# Editing a nanobody against an MGMT family protein

The starting design is a 118-residue nanobody modelled against an MGMT family protein from Propionibacteriaceae. Residues are numbered sequentially along each chain, not by an antibody scheme.

Target: MKAPTHQAPARPADVTVDLVLAAVDLVPEGRVVTYGDIAALVGTSARRVGTIMAQRGGEVSGWRVTNAQGGLPPHLLDLARKRWELEGIGWRDDRCLIRRHRADPLALAEAYDDLEH

Starting nanobody: EVQLQASGGGLVQPGGSLRLSCAASGITGRIFIMSWYRQAPGKQREVVATILDGGSTKYQDSVEGRFTISRDMAKNTVYLQMNSLKPEDTAVYFCNAEAGWRSGTEYWGQGTQVTVSS

The two are predicted to dock like this:
């Protein structure tokens, strides 16, 4: 695929939101990523991903996307723990054990490229 | 709007087989967990089998090895293959879907009766 011939305007907000949500759903069962991991796939900022996840993360597998420490907002913890338990994602207190369960970034990048095509 | 349409129940002799199906329509967003529950007269509804969006399955101990849950992702349909049926499997079977994990929103189908009797 050829790169664009010139710089395009920033993507409309709706398109970025859709791409973030689609990327989140690529995270395999039993694995987790950070907001920054999704940001790198989509080409946006971790802050933007965090905002999108706060608003729309309930529509996708948002329990698989955490901050760098494996945490989620407190009001979501009981719901996330249910899903972590179901998927075999280890957790302690208010965070999943992200170092043990981090998704393979190469596999995610390949899945994301297939999504765009 | 949202509909889970369950079918496939019936009367069968012990040792027989039945296949339940449940098609989901009108659900926006991704369906993350689909389950079959059952409720025998005078008892509480209990989970029988669950299938996750990645294909992992979980079963109640009493049905493991005899029942198989599966799904068709393209059709948003979940199936329960029930083999080696026993009288204690007699119940109304309900399908369940979770869409939107944060609200705890669940959708339920109408039940389908399974009766295992001589």

All structures and outcomes here are computed predictions about the interface, not measurements.

All three binding loops meet the target. In CDR1, Arg30 forms a salt bridge with target Asp25, while Phe32 and Ile33 add packing. CDR2 lies against target Glu29 and Leu86. In CDR3, Glu98 pairs with target Arg83, and Trp101 and Arg102 rest among helical target residues, including Gly58 and Leu76.

## R30Y

Only mutants that improve binding are worth keeping. Does R30Y qualify?

Prediction: It does not; binding goes down. In CDR1, Arg30 packs against target Asp25 and forms a salt bridge with it. Tyrosine has no positive charge to offer that carboxylate and only grazes target Glu59, so the lost pairing is the likely cost.

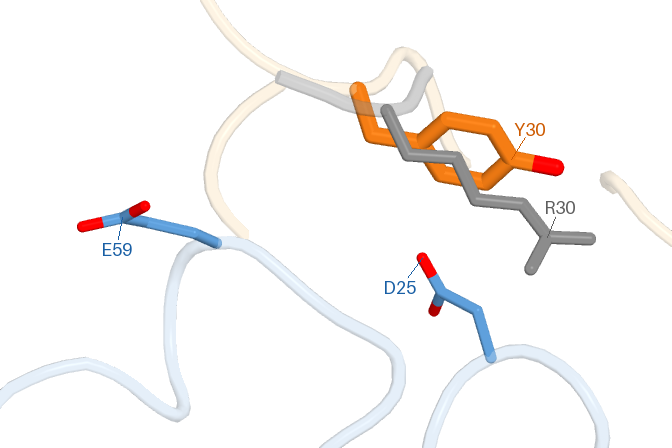
R30Y near target Asp25 and Glu59, with the old side chain gray, the new one orange and target residues blue. The close-ups each come from a single predicted structure, whose polar contacts are dashed; some don't hold up in repeat predictions, and the text doesn't count them.

## L52P and S56K

Should the pair L52P and S56K be avoided?

Prediction: Yes, binding drops sharply. In CDR2, Leu52 packs against target Glu29 and Leu86, and Ser56 hydrogen-bonds to that glutamate. The mutant cannot be placed reliably on the target. Proline may distort the loop, or lysine may be too long to replace serine, but their effects cannot be separated.

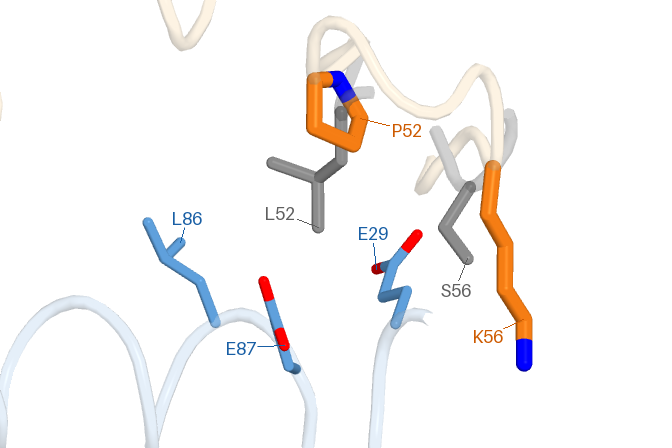
L52P and S56K with target Glu29, Leu86 and Glu87.

## R30L and G100P

Should R30L with G100P leave binding intact, or change it?

Prediction: Change it, much for the worse. No dependable complex emerges. Leucine removes the charge that binder Arg30 presents to target Asp25. Binder Gly100 only brushes target Gly58, but a rigid proline there could reshape CDR3 just before Trp101. Either edit may contribute.

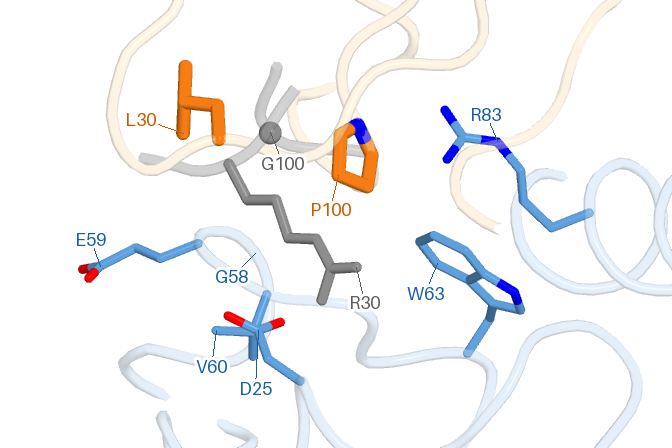
G100P and R30L with target Asp25, Gly58, Glu59, Val60, Trp63 and Arg83.

## L52V

If only gains in binding count, does L52V make the cut?

Prediction: No, binding weakens. Binder Leu52 touches both Glu29 and Leu86 of the target, whereas valine keeps only Leu86. The shorter side chain is still nonpolar, but it apparently offers nothing to replace the contact with the glutamate.

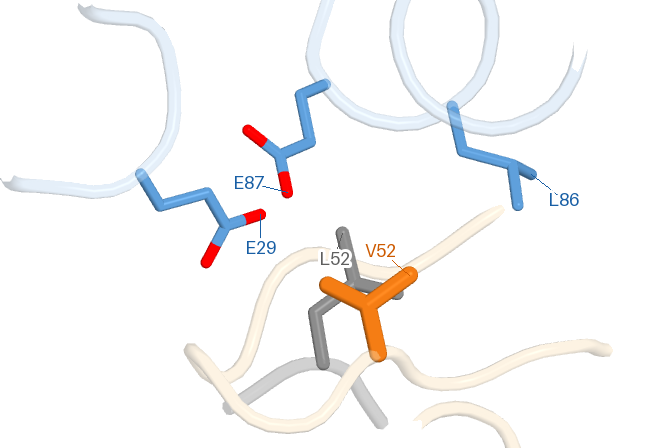
L52V beside target Glu29, Leu86 and Glu87.

## L52K

Is L52K an edit to avoid?

Prediction: Yes, binding falls steeply. Lysine might seem a natural partner for target Glu29, which binder Leu52 touches, yet the mutant finds no convincing pose. Perhaps a long, charged side chain fits poorly beside target Leu86, though there are no reliable contacts to confirm this.

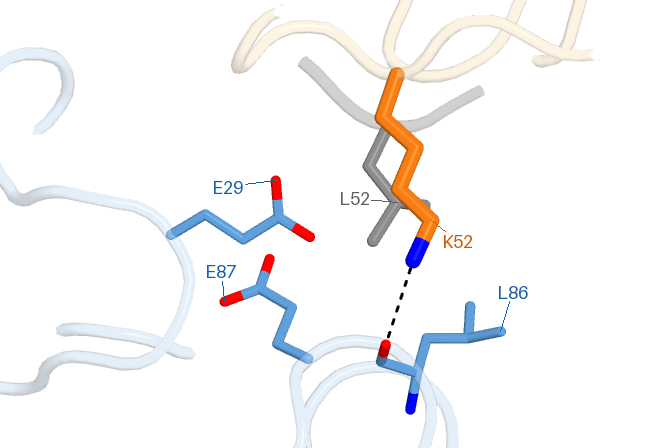
L52K beside target Glu29, Leu86 and Glu87.

## E98R

Would E98R preserve binding, or alter it?

Prediction: Alter it, with a large loss. Glu98 in CDR3 forms a salt bridge with target Arg83, and the mutant's position on the target becomes uncertain. Reversing the charge probably turns attraction into repulsion, especially with target Lys82 next door.

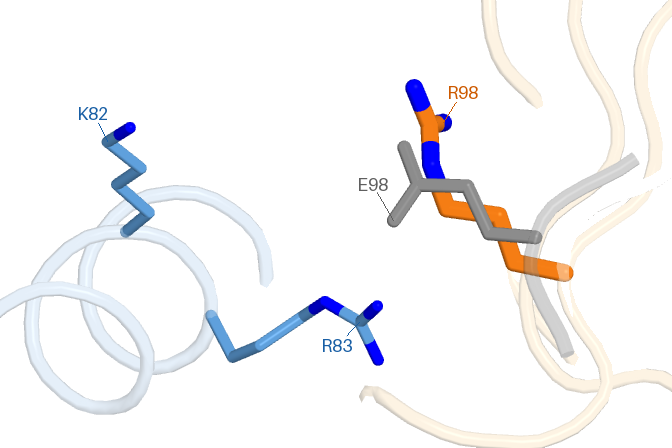
E98R with target Lys82 and Arg83.

## G55L and K58S

Only stronger binding earns a mutant its place. Does G55L with K58S qualify?

Prediction: It does not; binding declines. Binder Lys58 packs on target Leu86 and hydrogen-bonds to its backbone, while the short serine makes no lasting contact. At binder position 55, leucine skims target Glu29 just as glycine does. The lost lysine contacts are a plausible cause, but neither edit is tested alone.

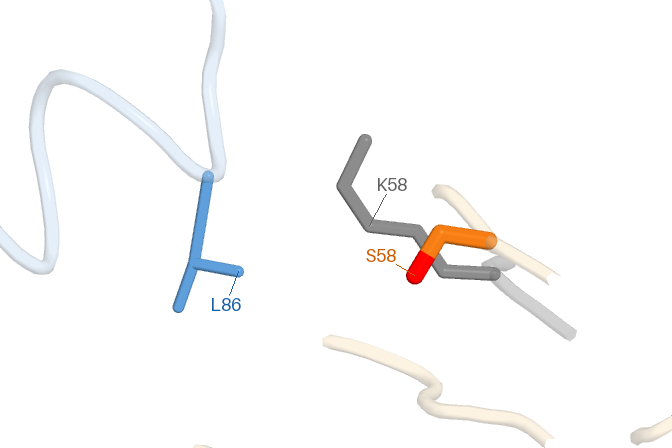
K58S near target Leu86.

## R30L

Should R30L on its own be avoided?

Prediction: Yes, binding goes down. Leucine gives up the salt bridge and only brushes target Asp25 and Ser61. A new backbone hydrogen bond from binder Gly55 to target Glu29 does not make up the difference. As with tyrosine, the missing charge is the likely reason. The milder loss here suggests that G100P adds to the damage in the earlier pair.

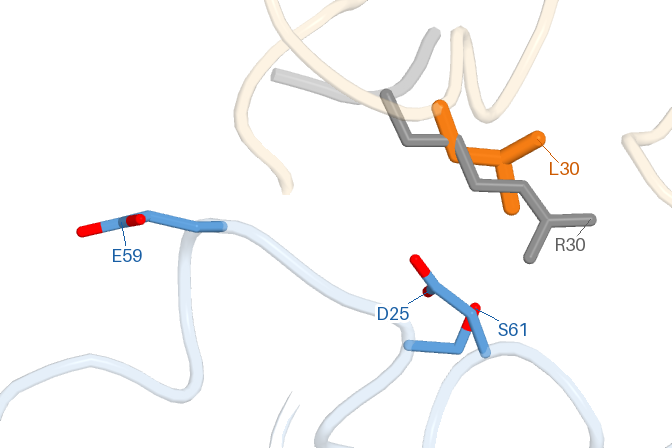
R30L with target Asp25, Glu59 and Ser61.

## R102M

Should R102M leave binding as it is, or change it?

Prediction: Change it, much for the better. Arg102 in CDR3 hydrogen-bonds to the backbone of target Met53 and Ala54. Methionine gives up those bonds but keeps the packing on target Gly57, Gly58 and Leu76. A flexible, uncharged side chain may suit this surface because it covers it without the cost of burying a charge.

Elsewhere, binder Ile33 gains packing on target Leu86, and binder Glu106 pairs with target Lys82. Binder Asp53 loses its salt bridge to target Arg64 but escapes the like charges of target Glu29 and Glu87. These shifts may also help. R102M is carried forward, and this mutant becomes the best design so far.

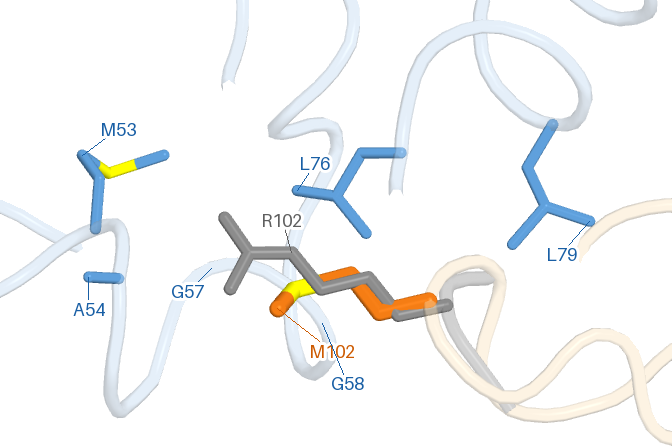
R102M with target Met53, Ala54, Gly57, Gly58, Leu76 and Leu79.

## L52F

Does L52F qualify as an improvement on the best design so far?

Prediction: It does not; binding drops a long way. Phenylalanine keeps the contact with target Leu86 but loses target Glu29. Binder Ile33 also comes off target Leu86, and binder Trp101 off target Leu76. The bulky ring may be prying the neighboring loops out of position.

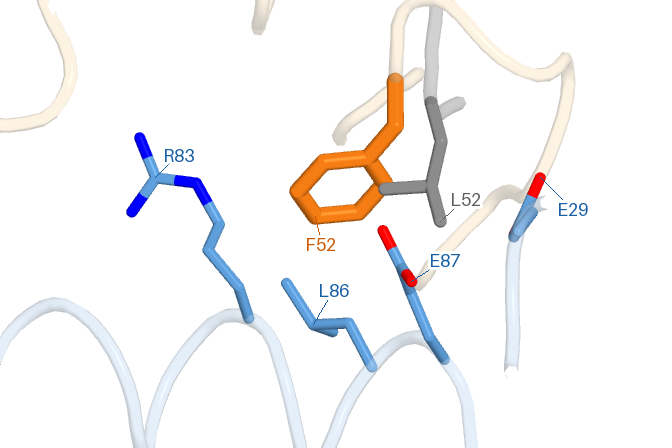
L52F with target Glu29, Arg83, Leu86 and Glu87.

## K58E

Is K58E best avoided?

Prediction: Yes, binding is far weaker. In the best design so far, binder Lys58 packs against target Leu86, which glutamate hardly reaches. The edit also brings a negative charge toward a region containing target Glu85 and Glu87. That could add to the loss, although no direct repulsion appears among the contacts.

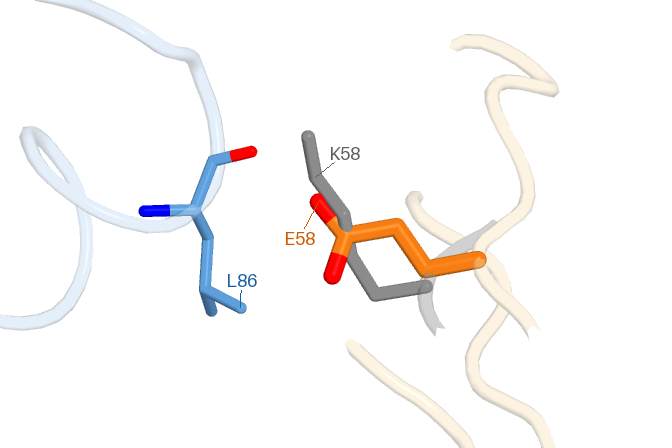
K58E near target Leu86.

## K58W

Would K58W keep binding intact, or shift it?

Prediction: Shift it, strongly downward. Despite its size, tryptophan makes no steady contact in place of the lysine's packing on target Leu86. Binder Asp53 regains its salt bridge with target Arg64 but again approaches the like charge of target Glu29. Lysine's slender, flexible chain seems to fit here better than the replacements tried.

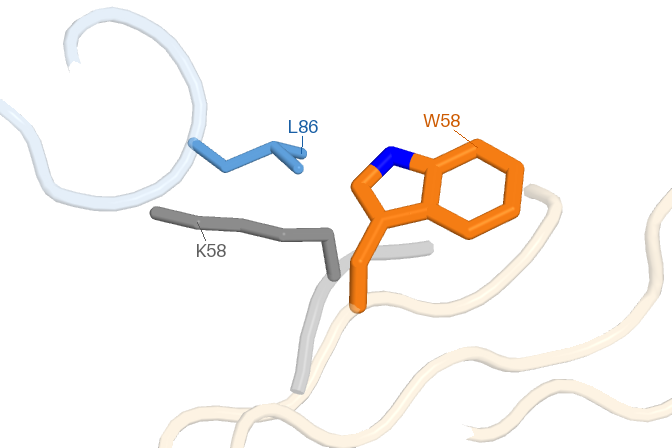
K58W near target Leu86.

## F32L

With only improvements worth keeping, does F32L qualify?

Prediction: No, binding falls markedly. Phe32 in CDR1 spans target Val60 and Trp63, but leucine reaches only Trp63. Binder Ile33 also loses its packing on target Leu86. The broad aromatic ring probably both covers this nonpolar patch and helps position its neighbor.

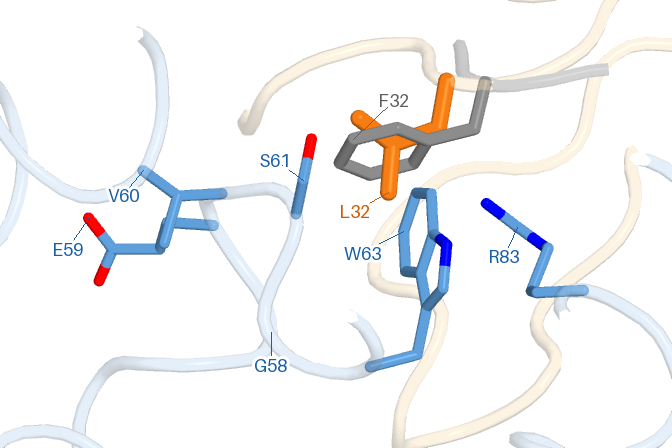
F32L with target Gly58, Glu59, Val60, Ser61, Trp63 and Arg83.

## T50M and G55S

Should the pair T50M and G55S be avoided?

Prediction: No, it boosts binding. In CDR2, Thr50 barely reaches target Leu86, whereas the longer methionine packs against target Lys82. Binder Gly55 only grazes target Glu29, whereas serine hydrogen-bonds to it. Both edits turn marginal contacts into definite ones, so neither can take sole credit.

Binder Arg30 also gains a hydrogen bond to target Ser61, while binder Ile33 and Leu52 gain packing on target Lys82 and Trp63, respectively. The salt bridge from binder Glu106 disappears, as does the packing of binder Lys58 on target Leu86, so that contact is evidently not essential. Both edits join R102M in the best design so far.

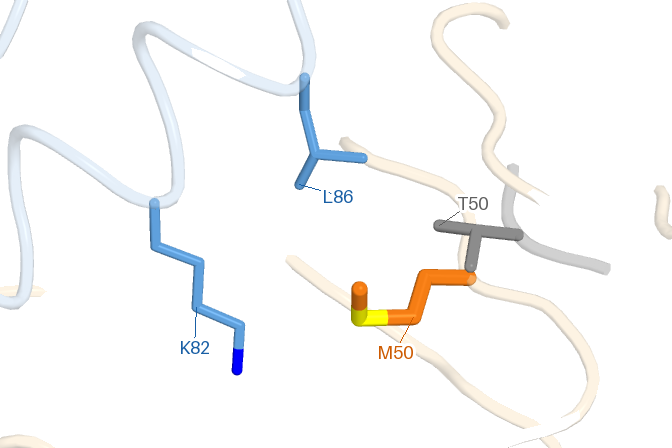
T50M with target Lys82 and Leu86.

## L52S

Should L52S leave binding unchanged, or move it?

Prediction: Move it, for the better. Binder Leu52 now packs against target Trp63, Arg83, Leu86 and Glu87. Serine keeps only Leu86 of these but adds a hydrogen bond to target Glu29. Binder Ser55 gains a backbone hydrogen bond to the same glutamate, and binder Ser56 packs on target Leu86.

The gain comes even though binder Asp53 nears target Glu29 again, binder Arg30 releases target Ser61, and binder Ile33 leaves target Lys82. A small hydroxyl side chain may let CDR2 settle around the glutamate, which nonpolar valine and bulkier residues apparently cannot do, though those were tried in earlier backgrounds. L52S is carried forward.

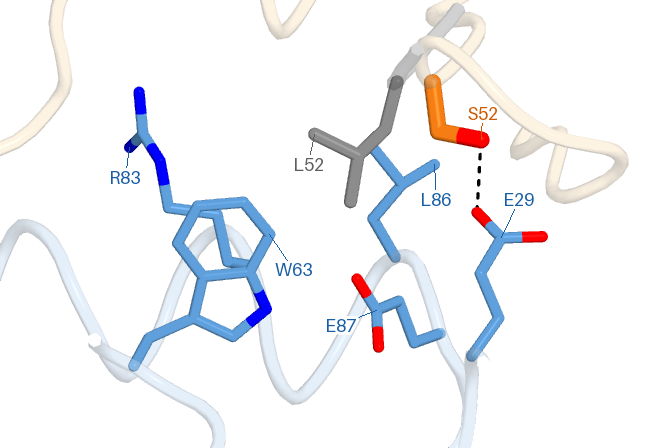
L52S with target Glu29, Trp63, Arg83, Leu86 and Glu87.

## G54K

Only better binding justifies an edit. Does G54K qualify?

Prediction: It does not; binding drops heavily. Gly54 in CDR2 only skims target Glu29. Lysine packs against that residue but comes close to the like charge of target Arg64. Binder Ser55 loses both its hydrogen bonds to Glu29, and binder Ser56 comes off target Leu86. Repulsion, added bulk or the loss of glycine's flexibility may unsettle the loop.

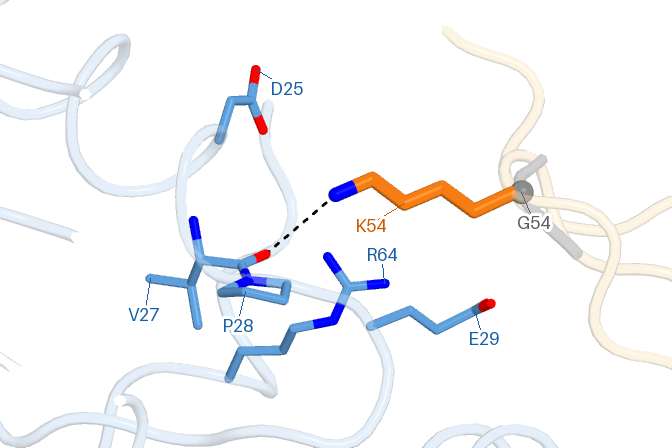
G54K with target Asp25, Val27, Pro28, Glu29 and Arg64.

## S52R and W101Q

Should S52R with W101Q be avoided?

Prediction: Yes, binding falls sharply, and no trustworthy pose remains. Binder Trp101 packs against target Gly58, Gly62, Trp63, Leu76, Leu79, Ala80 and Arg83, and hydrogen-bonds to the backbone of target Gly57 and Val60. Glutamine is unlikely to fill that space. Arginine, meanwhile, replaces the small binder Ser52 that bonds to target Glu29. Either edit could explain the loss.

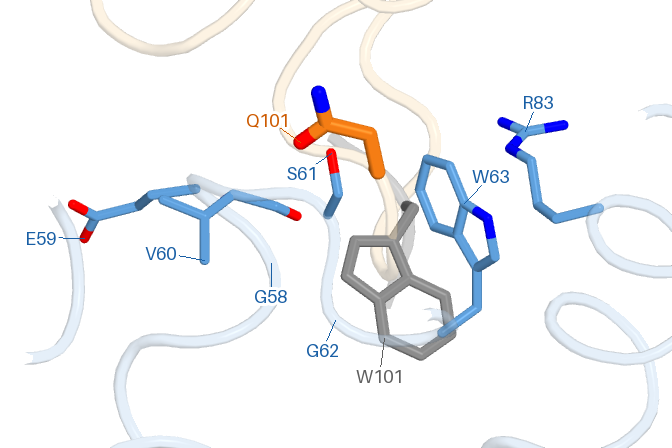
W101Q with target Gly58, Glu59, Val60, Ser61, Gly62, Trp63 and Arg83.

## What this target wants from a binder

The best design overall carries T50M, L52S, G55S and R102M. Its interface is modelled with confidence, and it is predicted to bind far better than the starting nanobody.

Final nanobody: EVQLQASGGGLVQPGGSLRLSCAASGITGRIFIMSWYRQAPGKQREVVAMISDGSSTKYQDSVEGRFTISRDMAKNTVYLQMNSLKPEDTAVYFCNAEAGWMSGTEYWGQGTQVTVSS

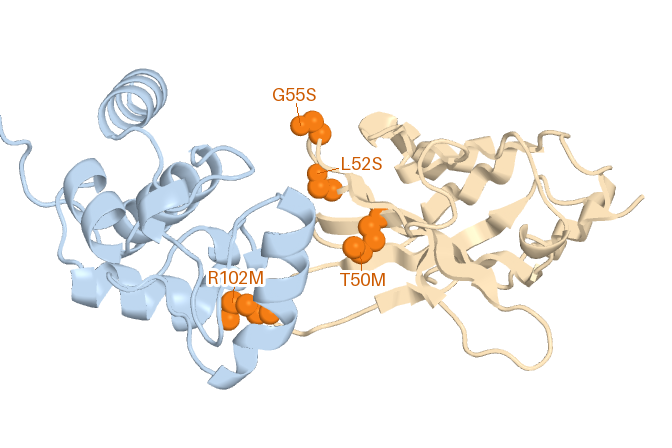
The final complex, with the target pale blue, the binder pale orange and side chains that differ from the start as orange spheres.

The predictions favor aromatic and nonpolar side chains over the target's Val60, Trp63 and Leu76 region. Binder Trp101 makes the broadest contact, although it is never edited alone. Phenylalanine suits binder position 32 better than leucine, and methionine suits position 102 much better than arginine.

Around target Glu29, they favor small hydrogen-bonding residues: serines at binder positions 52, 55 and 56, with glycine kept at 54. Methionine at binder position 50 is supported only together with Ser55. They also favor matched charges, with binder Arg30 facing target Asp25 and binder Glu98 facing target Lys82 and Arg83.

The predictions argue against breaking those charge pairs, placing bulky residues at binder position 52, or replacing binder Lys58 with glutamate or tryptophan. They also disfavor lysine at binder positions 52 and 54, however inviting the nearby target glutamate looks.